The target is the medium/long-chain acyl-CoA thioesterase YigI from Pseudomonadota.

Target sequence: MSKQLTLAEMQAMIVQSRFHQLFRPQVLKIAYDPLQLVIKMVMREEFERQPGTKQWHGGAISAIIDTTGCYGLALLAAEPLPTINFRTDYLRPAIGTDLTATATVRQAGRRIGVVDVDVTDDAERLIAVGRACYSINPPLPNT

Starting nanobody, numbered sequentially along the chain: QVQLVESGGGLVQPGRSLRLSCAASGYTGSINAMAWYRQAPGKQRELVASITLDSYIVYADSVKGRFTISRDNGKNTVYLQMNSLKPEDTAVYYCNVPFPRYWGQGTQVTVSS

Computed backbone of the complex, before any changes:
């Protein structure tokens, strides 16, 4: 079993991706029982659905879900994992707010991990939910 | 083949400063992220600081305000300015490139009276 990542190590891992740097991600919490990752993503004009609206583009929300799900599993795998698929359900517009994404690992099998992601705004309202699956390679030891 | 060469370690008294350098050679482009890790006797290797090509910086809580990471992008060189050194900072300091993954051989830093 790999050593448990620190919050600083998770933060550093996420920002190594130039794509993820666009979101200026701020790791707020990591937990290992249950496996959980909480990331704040800061609103920027580049993520607006239309210029000046301050409304988050659905594609940016989907990217937040995939990113947070992937790195939630990285708590166990110590590296980001390839996405098999994910689904995003958009529940409420996000306007004039940062977003907080919470990944909870539901299953970490030998070869496939399943993660739920909730996205909330600054008022803790649920904005979107996602279910994501990632490929684990090499396989994790049996748990 | 990429090589990481650390320098600047040594023995110093508490409260003093050291500056570590790490040069990456054998690389044919810009390296995105460079980092410093350390390993004290009997402990696991831990992140000290990291810096990306566009200057996104992360520090371990234990060194914030005392250590400063910087880089020279033209030379693929990363620096660690270590101020106000404490005995708890005694460790082997490793230069790291996370992708592709490379480690330096380490440089000893000892903070002792």

None of these binders has been made or assayed, so every structure and binding effect is a prediction.

## Mutant 1: position 100

Changing the binder's CDR3 proline 100 to arginine is predicted to weaken binding. The proline has no stable contact, and the arginine only grazes the target's Leu5, Met13 and Ala78. The binder's Phe99 gains packing on target Pro80, but its Pro98 leaves target Gln16. The new charge finds no partner, which may explain the poor trade. The starting design remains the parent.

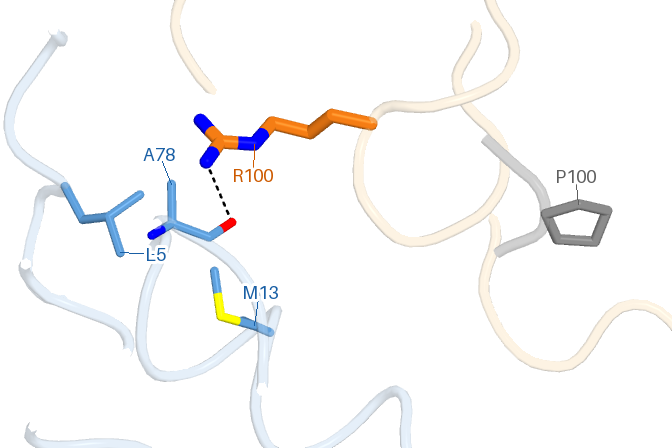
Proline 100 to arginine near target Leu5, Met13 and Ala78, with the old binder laid onto the new pose (old side chain gray, new orange, target residues blue). Only one of the repeated predictions is pictured each time, with dashes for its possible hydrogen bonds; a bond that most other predictions lack is treated as absent in the text.

## Mutant 2: positions 30, 54 and 58

With serine 30 to asparagine in CDR1, plus aspartate 54 to glutamate and valine 58 to isoleucine in CDR2, the nanobody is far less likely to bind, by the model. Position 30 stays out of steady contact. Asp54 only brushes the target's Gln21, whereas Glu54 forms a salt bridge with its Arg18. Ile58 packs on target Ala8, Gln11 and Ala12, as valine does. These contacts do not explain the loss, and the parent stands.

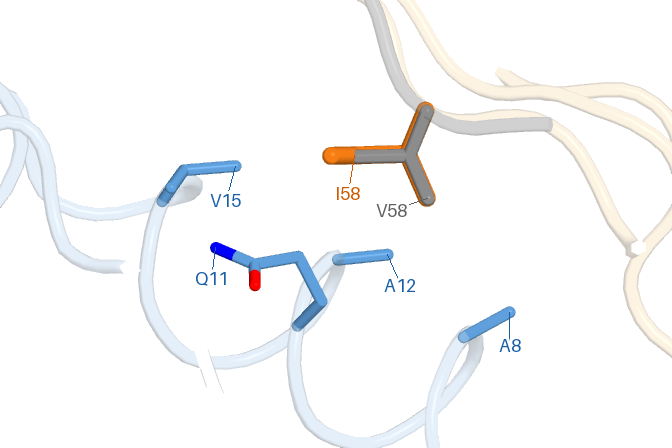
Valine 58 to isoleucine, with target Ala8, Gln11, Ala12 and Val15.

## Mutant 3: positions 32 and 52

Asparagine 32 to leucine in CDR1 and threonine 52 to serine in CDR2 are together predicted to weaken binding greatly. In the parent, Asn32 hydrogen-bonds to the backbone of target Gln16, and Thr52 rests against target Val15. Leucine's side chain cannot make that bond, and serine lacks threonine's methyl group. Either loss could matter, but the mutant cannot be placed reliably, and both mutations are dropped.

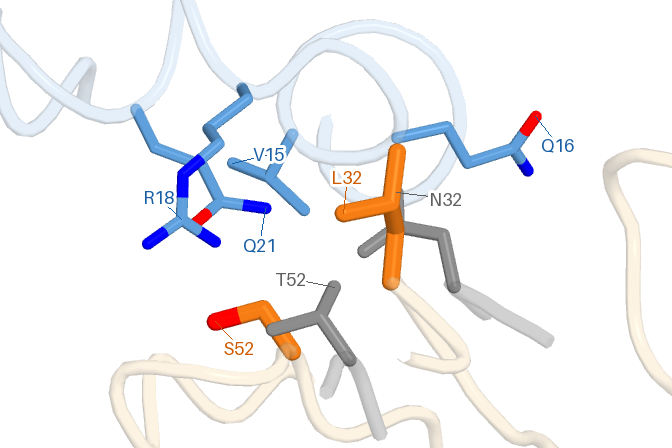
Asparagine 32 to leucine and threonine 52 to serine, with target Val15, Gln16, Arg18 and Gln21.

## Mutant 4: positions 30, 33 and 52

This mutant combines serine 30 to asparagine, alanine 33 to valine and threonine 52 to isoleucine, and predicted binding is much weaker. The parent's Ala33 and Thr52 lie against the target's Gln16 and Val15, respectively, while Ser30 has no lasting contact. More hydrophobic bulk may suit this helix poorly, though no trustworthy complex emerges to show it. The parent is kept.

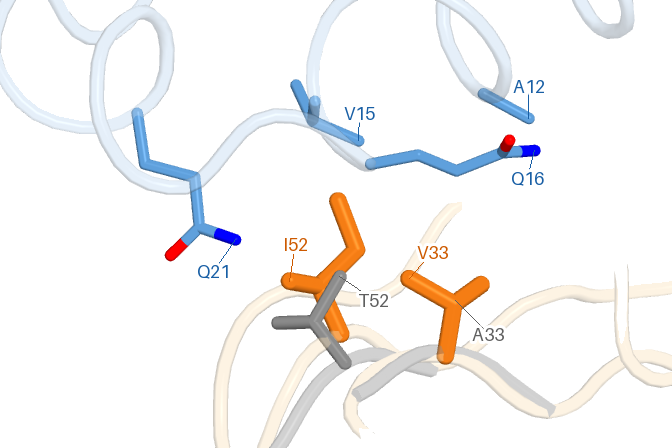
Threonine 52 to isoleucine and alanine 33 to valine, overlaid on the parent's pose, with target Ala12, Val15, Gln16 and Gln21.

## Mutant 5: positions 50 and 54

Two CDR2 mutations, serine 50 to arginine and aspartate 54 to serine, make binding far less likely, by the model. The original residues only skim the target, Ser50 at Ala12 and Asp54 at Gln21. A long, charged arginine may be hard to fit opposite a helical alanine, but the mutant's position is too uncertain to tell. Neither mutation is retained.

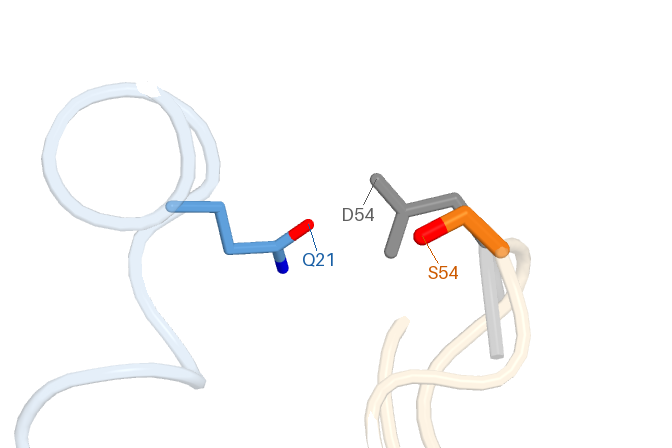
Aspartate 54 to serine, overlaid on the parent's pose, with target Gln21.

## Mutant 6: position 58

On its own, valine 58 to tryptophan is predicted to weaken binding severely. Valine fits against the target's Ala8, Gln11 and Ala12, on one face of a helix, while the tryptophan mutant finds no convincing placement. Small alanines let the binder approach closely, and an indole ring probably needs more room than that leaves. Valine stays.

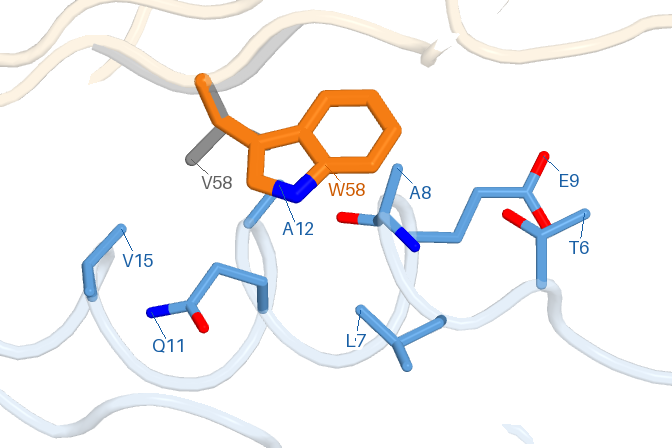
Valine 58 to tryptophan, overlaid on the parent's pose, with target residues including Ala8, Gln11 and Ala12.

## Mutant 7: positions 58 and 98

Pairing valine 58 to phenylalanine with proline 98 to isoleucine leaves the nanobody much less likely to bind, by the model. No reliable arrangement replaces the parent's packing of Val58 on the target helix and Pro98 on target Gln16. The ring may crowd the helix, and losing proline may loosen CDR3, but these effects cannot be separated. The parent is unchanged.

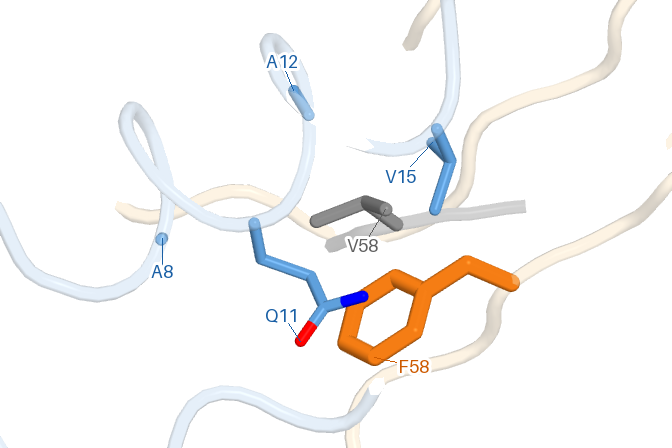
Valine 58 to phenylalanine, with target Ala8, Gln11, Ala12 and Val15.

## Mutant 8: position 52

Threonine 52 to tyrosine leaves predicted binding about the same. Threonine touches the target's Val15, whereas tyrosine lies on its Gln11 and Ala12, with the nanobody docked differently. The ring seems to be accommodated by trading one fit for another, so this is not evidence of spare room in the original pose. Thr52 is kept.

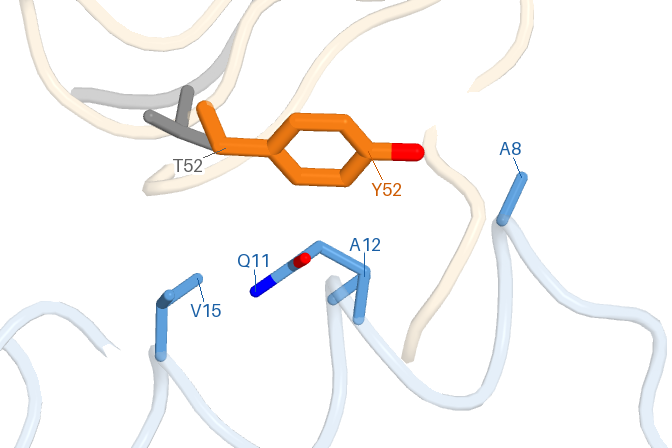
Threonine 52 to tyrosine, with the old binder laid onto the new pose and target Ala8, Gln11, Ala12 and Val15.

## Mutant 9: positions 32, 56 and 58

Asparagine 32 to tyrosine, tyrosine 56 to valine and valine 58 to phenylalanine are jointly predicted to weaken binding sharply. The parent's Tyr56, in CDR2, packs on target Val15 and hydrogen-bonds to the backbone of target Pro25. Valine has neither its reach nor its hydroxyl. The contacts of Asn32 and Val58 are also at stake, and without a dependable structure no single cause stands out. All three mutations are discarded.

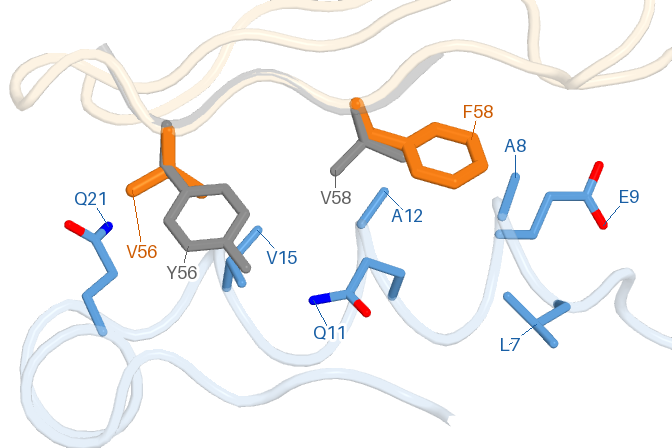
Tyrosine 56 to valine and valine 58 to phenylalanine, overlaid on the parent's pose, with target residues including Ala8, Gln11, Ala12, Val15 and Gln21.

## Mutant 10: positions 32, 50 and 52

Binding becomes far less likely, by the model, with asparagine 32 to aspartate, serine 50 to threonine and threonine 52 to glutamate. Aspartate cannot donate a side-chain hydrogen bond to the target's Gln16 backbone as asparagine can. Glutamate would put a charge beside target Val15, and threonine adds bulk near target Ala12. These are only possible causes, since the docking is unresolved. The parent carries on.

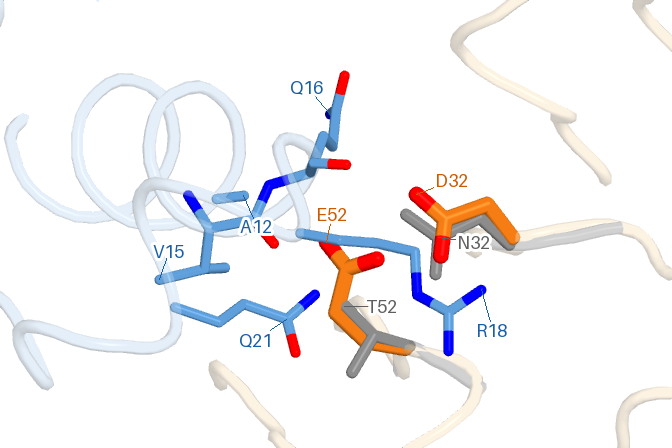
Threonine 52 to glutamate and asparagine 32 to aspartate, overlaid on the parent's pose, with target Ala12, Val15, Gln16, Arg18 and Gln21.

## Mutant 11: positions 33 and 54

Alanine 33 to threonine and aspartate 54 to threonine are together predicted to strengthen binding. Thr33 keeps alanine's packing on the target's Gln16. Where Asp54 merely brushes target Gln21, Thr54 hydrogen-bonds to it and packs on target Arg18. A neutral polar side chain appears to suit this spot, although neither mutation is tried alone. This mutant becomes the parent.

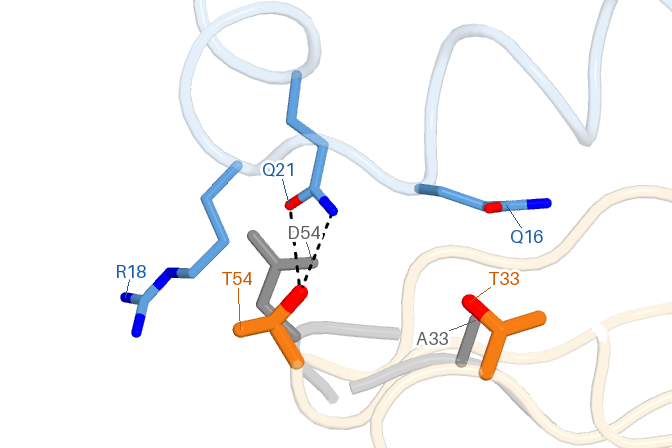
Aspartate 54 to threonine and alanine 33 to threonine, with target Gln16, Arg18 and Gln21.

## Mutant 12: position 33

After threonine 33 to serine, the nanobody is about as likely to bind as before, by the model. Removing the methyl group reduces the packing on target Gln16 to a glancing touch, which suggests that this packing contributes little in the current parent. Thr33 remains.

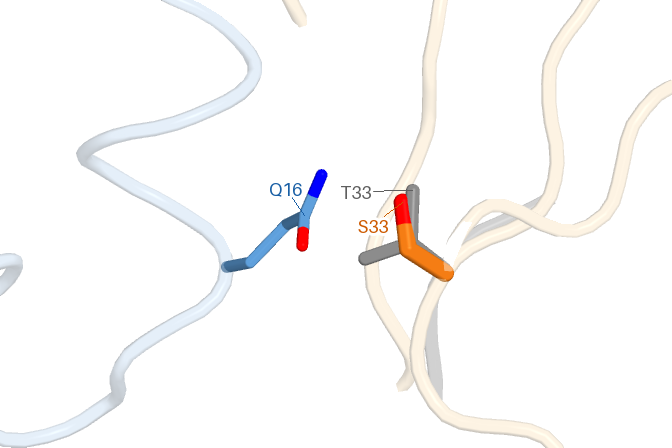
Threonine 33 to serine, with target Gln16.

## Mutant 13: position 56

Tyrosine 56 to lysine is predicted to weaken binding greatly. In this parent, the tyrosine lies across the target's Val15 and Gln21, while the lysine mutant has no well-defined bound position. A flexible, charged chain is probably a poor substitute for that broad ring. The parent keeps Tyr56.

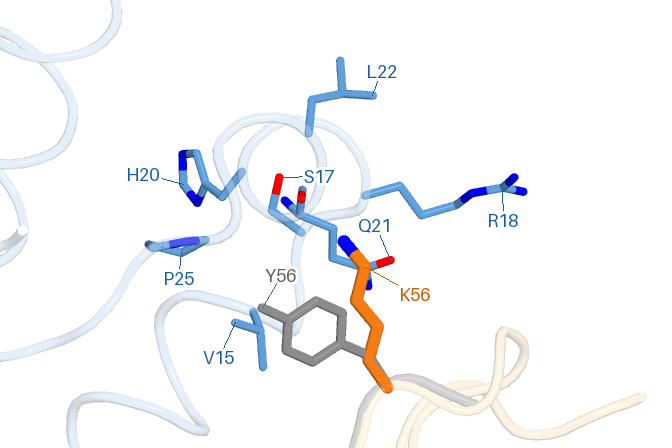
Tyrosine 56 to lysine, overlaid on the parent's pose, with target residues including Val15, Arg18, Gln21 and Pro25.

## Mutant 14: position 100

Proline 100 to arginine, now alongside Thr33 and Thr54, makes binding more likely, by the model. Proline has no steady contact, but arginine forms a salt bridge with the target's Glu9, hydrogen-bonds to its Ser2 backbone and packs on its Met1.

The nanobody also shifts. Its Thr33 gains a hydrogen bond to target Gln16, and its framework Tyr37 packs on Met1 and hydrogen-bonds to Glu9. In exchange, binder Gln44 leaves target Lys3, Leu47 loses its backbone hydrogen bond to Glu9, and Val58 moves off Ala8. Unlike in mutant 1, the arginine finds a charge partner, which plausibly explains the reversal. This is the new parent.

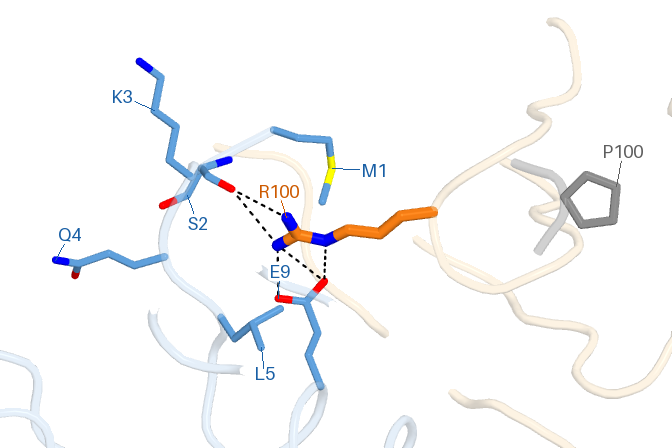
Proline 100 to arginine, with the old binder laid onto the new pose and target residues including Met1, Ser2 and Glu9.

## Mutant 15: positions 32 and 58

Predicted binding weakens steeply with asparagine 32 to alanine and valine 58 to isoleucine. Alanine removes the amide that bonds to the target's Gln16 backbone, and isoleucine enlarges the side chain facing its Gln11 and Ala12. The model cannot settle on a complex, and either mutation could be responsible. Neither is carried forward.

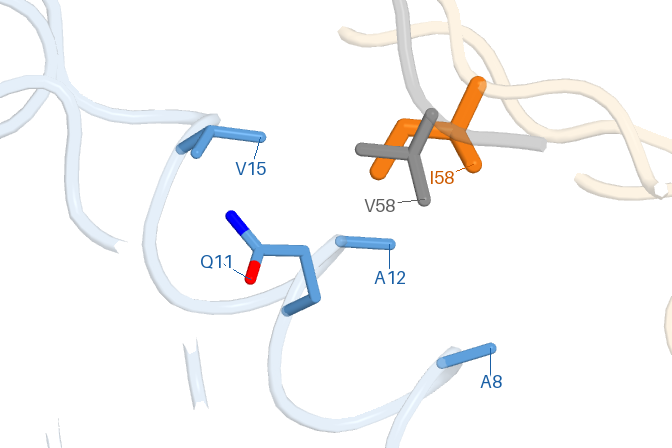
Valine 58 to isoleucine, with target Ala8, Gln11, Ala12 and Val15.

## Mutant 16: position 56

With tyrosine 56 to aspartate, the nanobody is far less likely to bind, by the model. The ring that covers target Val15 and Gln21 is gone, and no credible docking remains. Since both a positive and a negative replacement fare badly, lost packing or the cost of burying any charge is a likelier cause than the charge's sign. Tyrosine is retained.

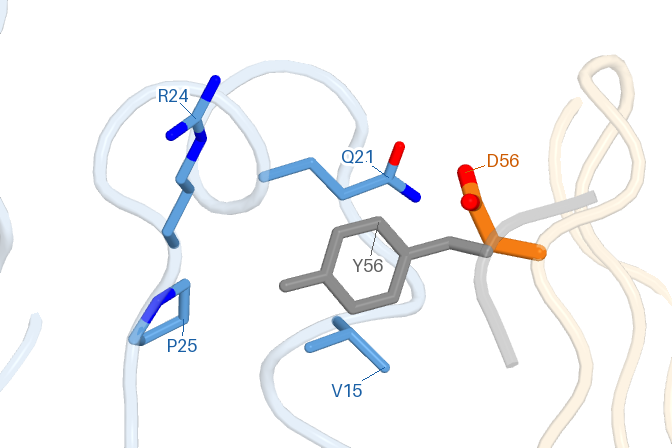
Tyrosine 56 to aspartate, with target Val15, Gln21, Arg24 and Pro25.

## Mutant 17: positions 54, 55 and 101

Threonine 54 to asparagine and serine 55 to glycine in CDR2, with arginine 101 to lysine in CDR3, are predicted to strengthen binding. Like threonine, Asn54 packs on target Arg18 and hydrogen-bonds to target Gln21. Positions 55 and 101 make no sustained contact before or after, and binder Thr52 loses its packing on target Val15. The contacts do not account for the gain, though asparagine followed by glycine often favors a tight turn and might help shape CDR2. All three mutations pass into the new parent.

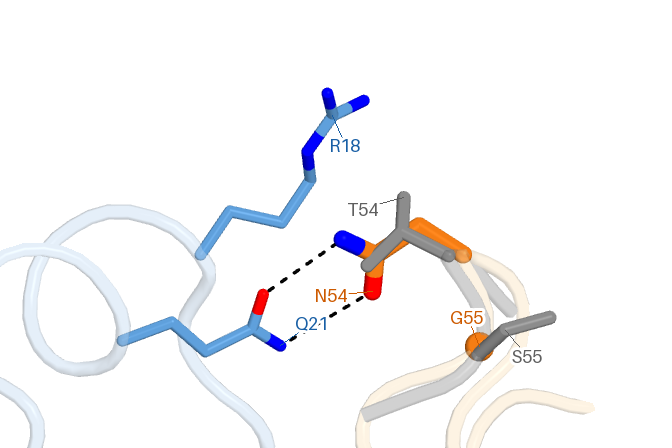
Threonine 54 to asparagine and serine 55 to glycine, with target Arg18 and Gln21.

## Mutant 18: positions 33, 58 and 99

Together, threonine 33 to isoleucine, valine 58 to isoleucine and phenylalanine 99 to serine are predicted to weaken binding heavily. Isoleucine cannot reproduce Thr33's hydrogen bond to target Gln16, and position 58 again grows beside Gln11 and Ala12. Serine removes a ring that packs on the target's Leu5, Glu9, Met13 and Gln16. Each change could contribute, and the bound geometry is too doubtful to say more. The parent stays.

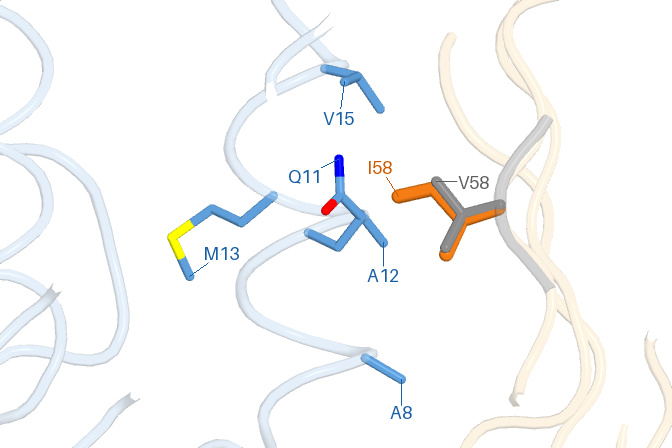
Valine 58 to isoleucine, overlaid on the parent's pose, with target Ala8, Gln11, Ala12, Met13 and Val15.

## The final design and the target's preferences

Mutant 17 is the best overall, with a confidently modelled interface and much stronger predicted binding than the start. It carries Thr33, Asn54, Gly55, Arg100 and Lys101.

Final sequence: QVQLVESGGGLVQPGRSLRLSCAASGYTGSINTMAWYRQAPGKQRELVASITLNGYIVYADSVKGRFTISRDNGKNTVYLQMNSLKPEDTAVYYCNVPFRKYWGQGTQVTVSS

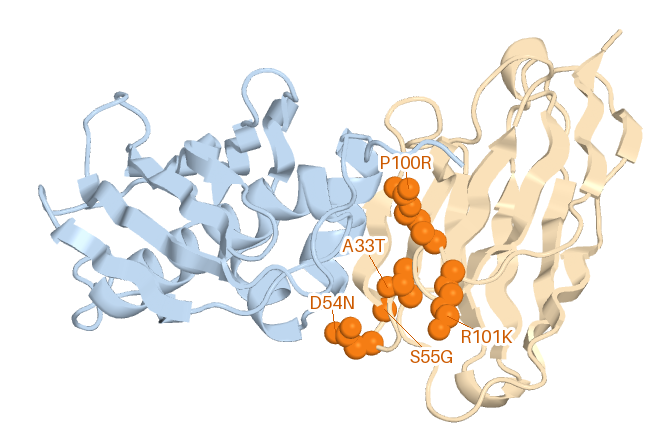
The whole final complex, with the target pale blue, the binder pale orange and side chains that differ from the start as orange spheres.

The predictions favor a binder that follows the target's N-terminal segment from Met1 to Gln21. At one end, binder Arg100 pairs with target Glu9, a benefit seen only after positions 33 and 54 have changed. The framework's Tyr37, Arg45 and Trp103 gather around target Met1, and Leu47 covers target Ala8 and Glu9.

Along the helix, the favored binder has a compact valine at 58 against target Gln11 and Ala12, an aromatic Phe99 over Leu5 and Met13, and Tyr56 across Val15 and Gln21. Target Gln16 is met by a hydrogen-bonding Asn32 and a small residue at 33, preferably threonine in the final pose. Target Arg18 and Gln21 are best served by a neutral polar residue at 54, asparagine or threonine.

The clearest things to avoid, by the model, are a charge in place of Tyr56 and tryptophan at 58. Smaller enlargements at 58 and replacements of Asn32 or Phe99 also accompany large predicted losses, though only in combination with other mutations.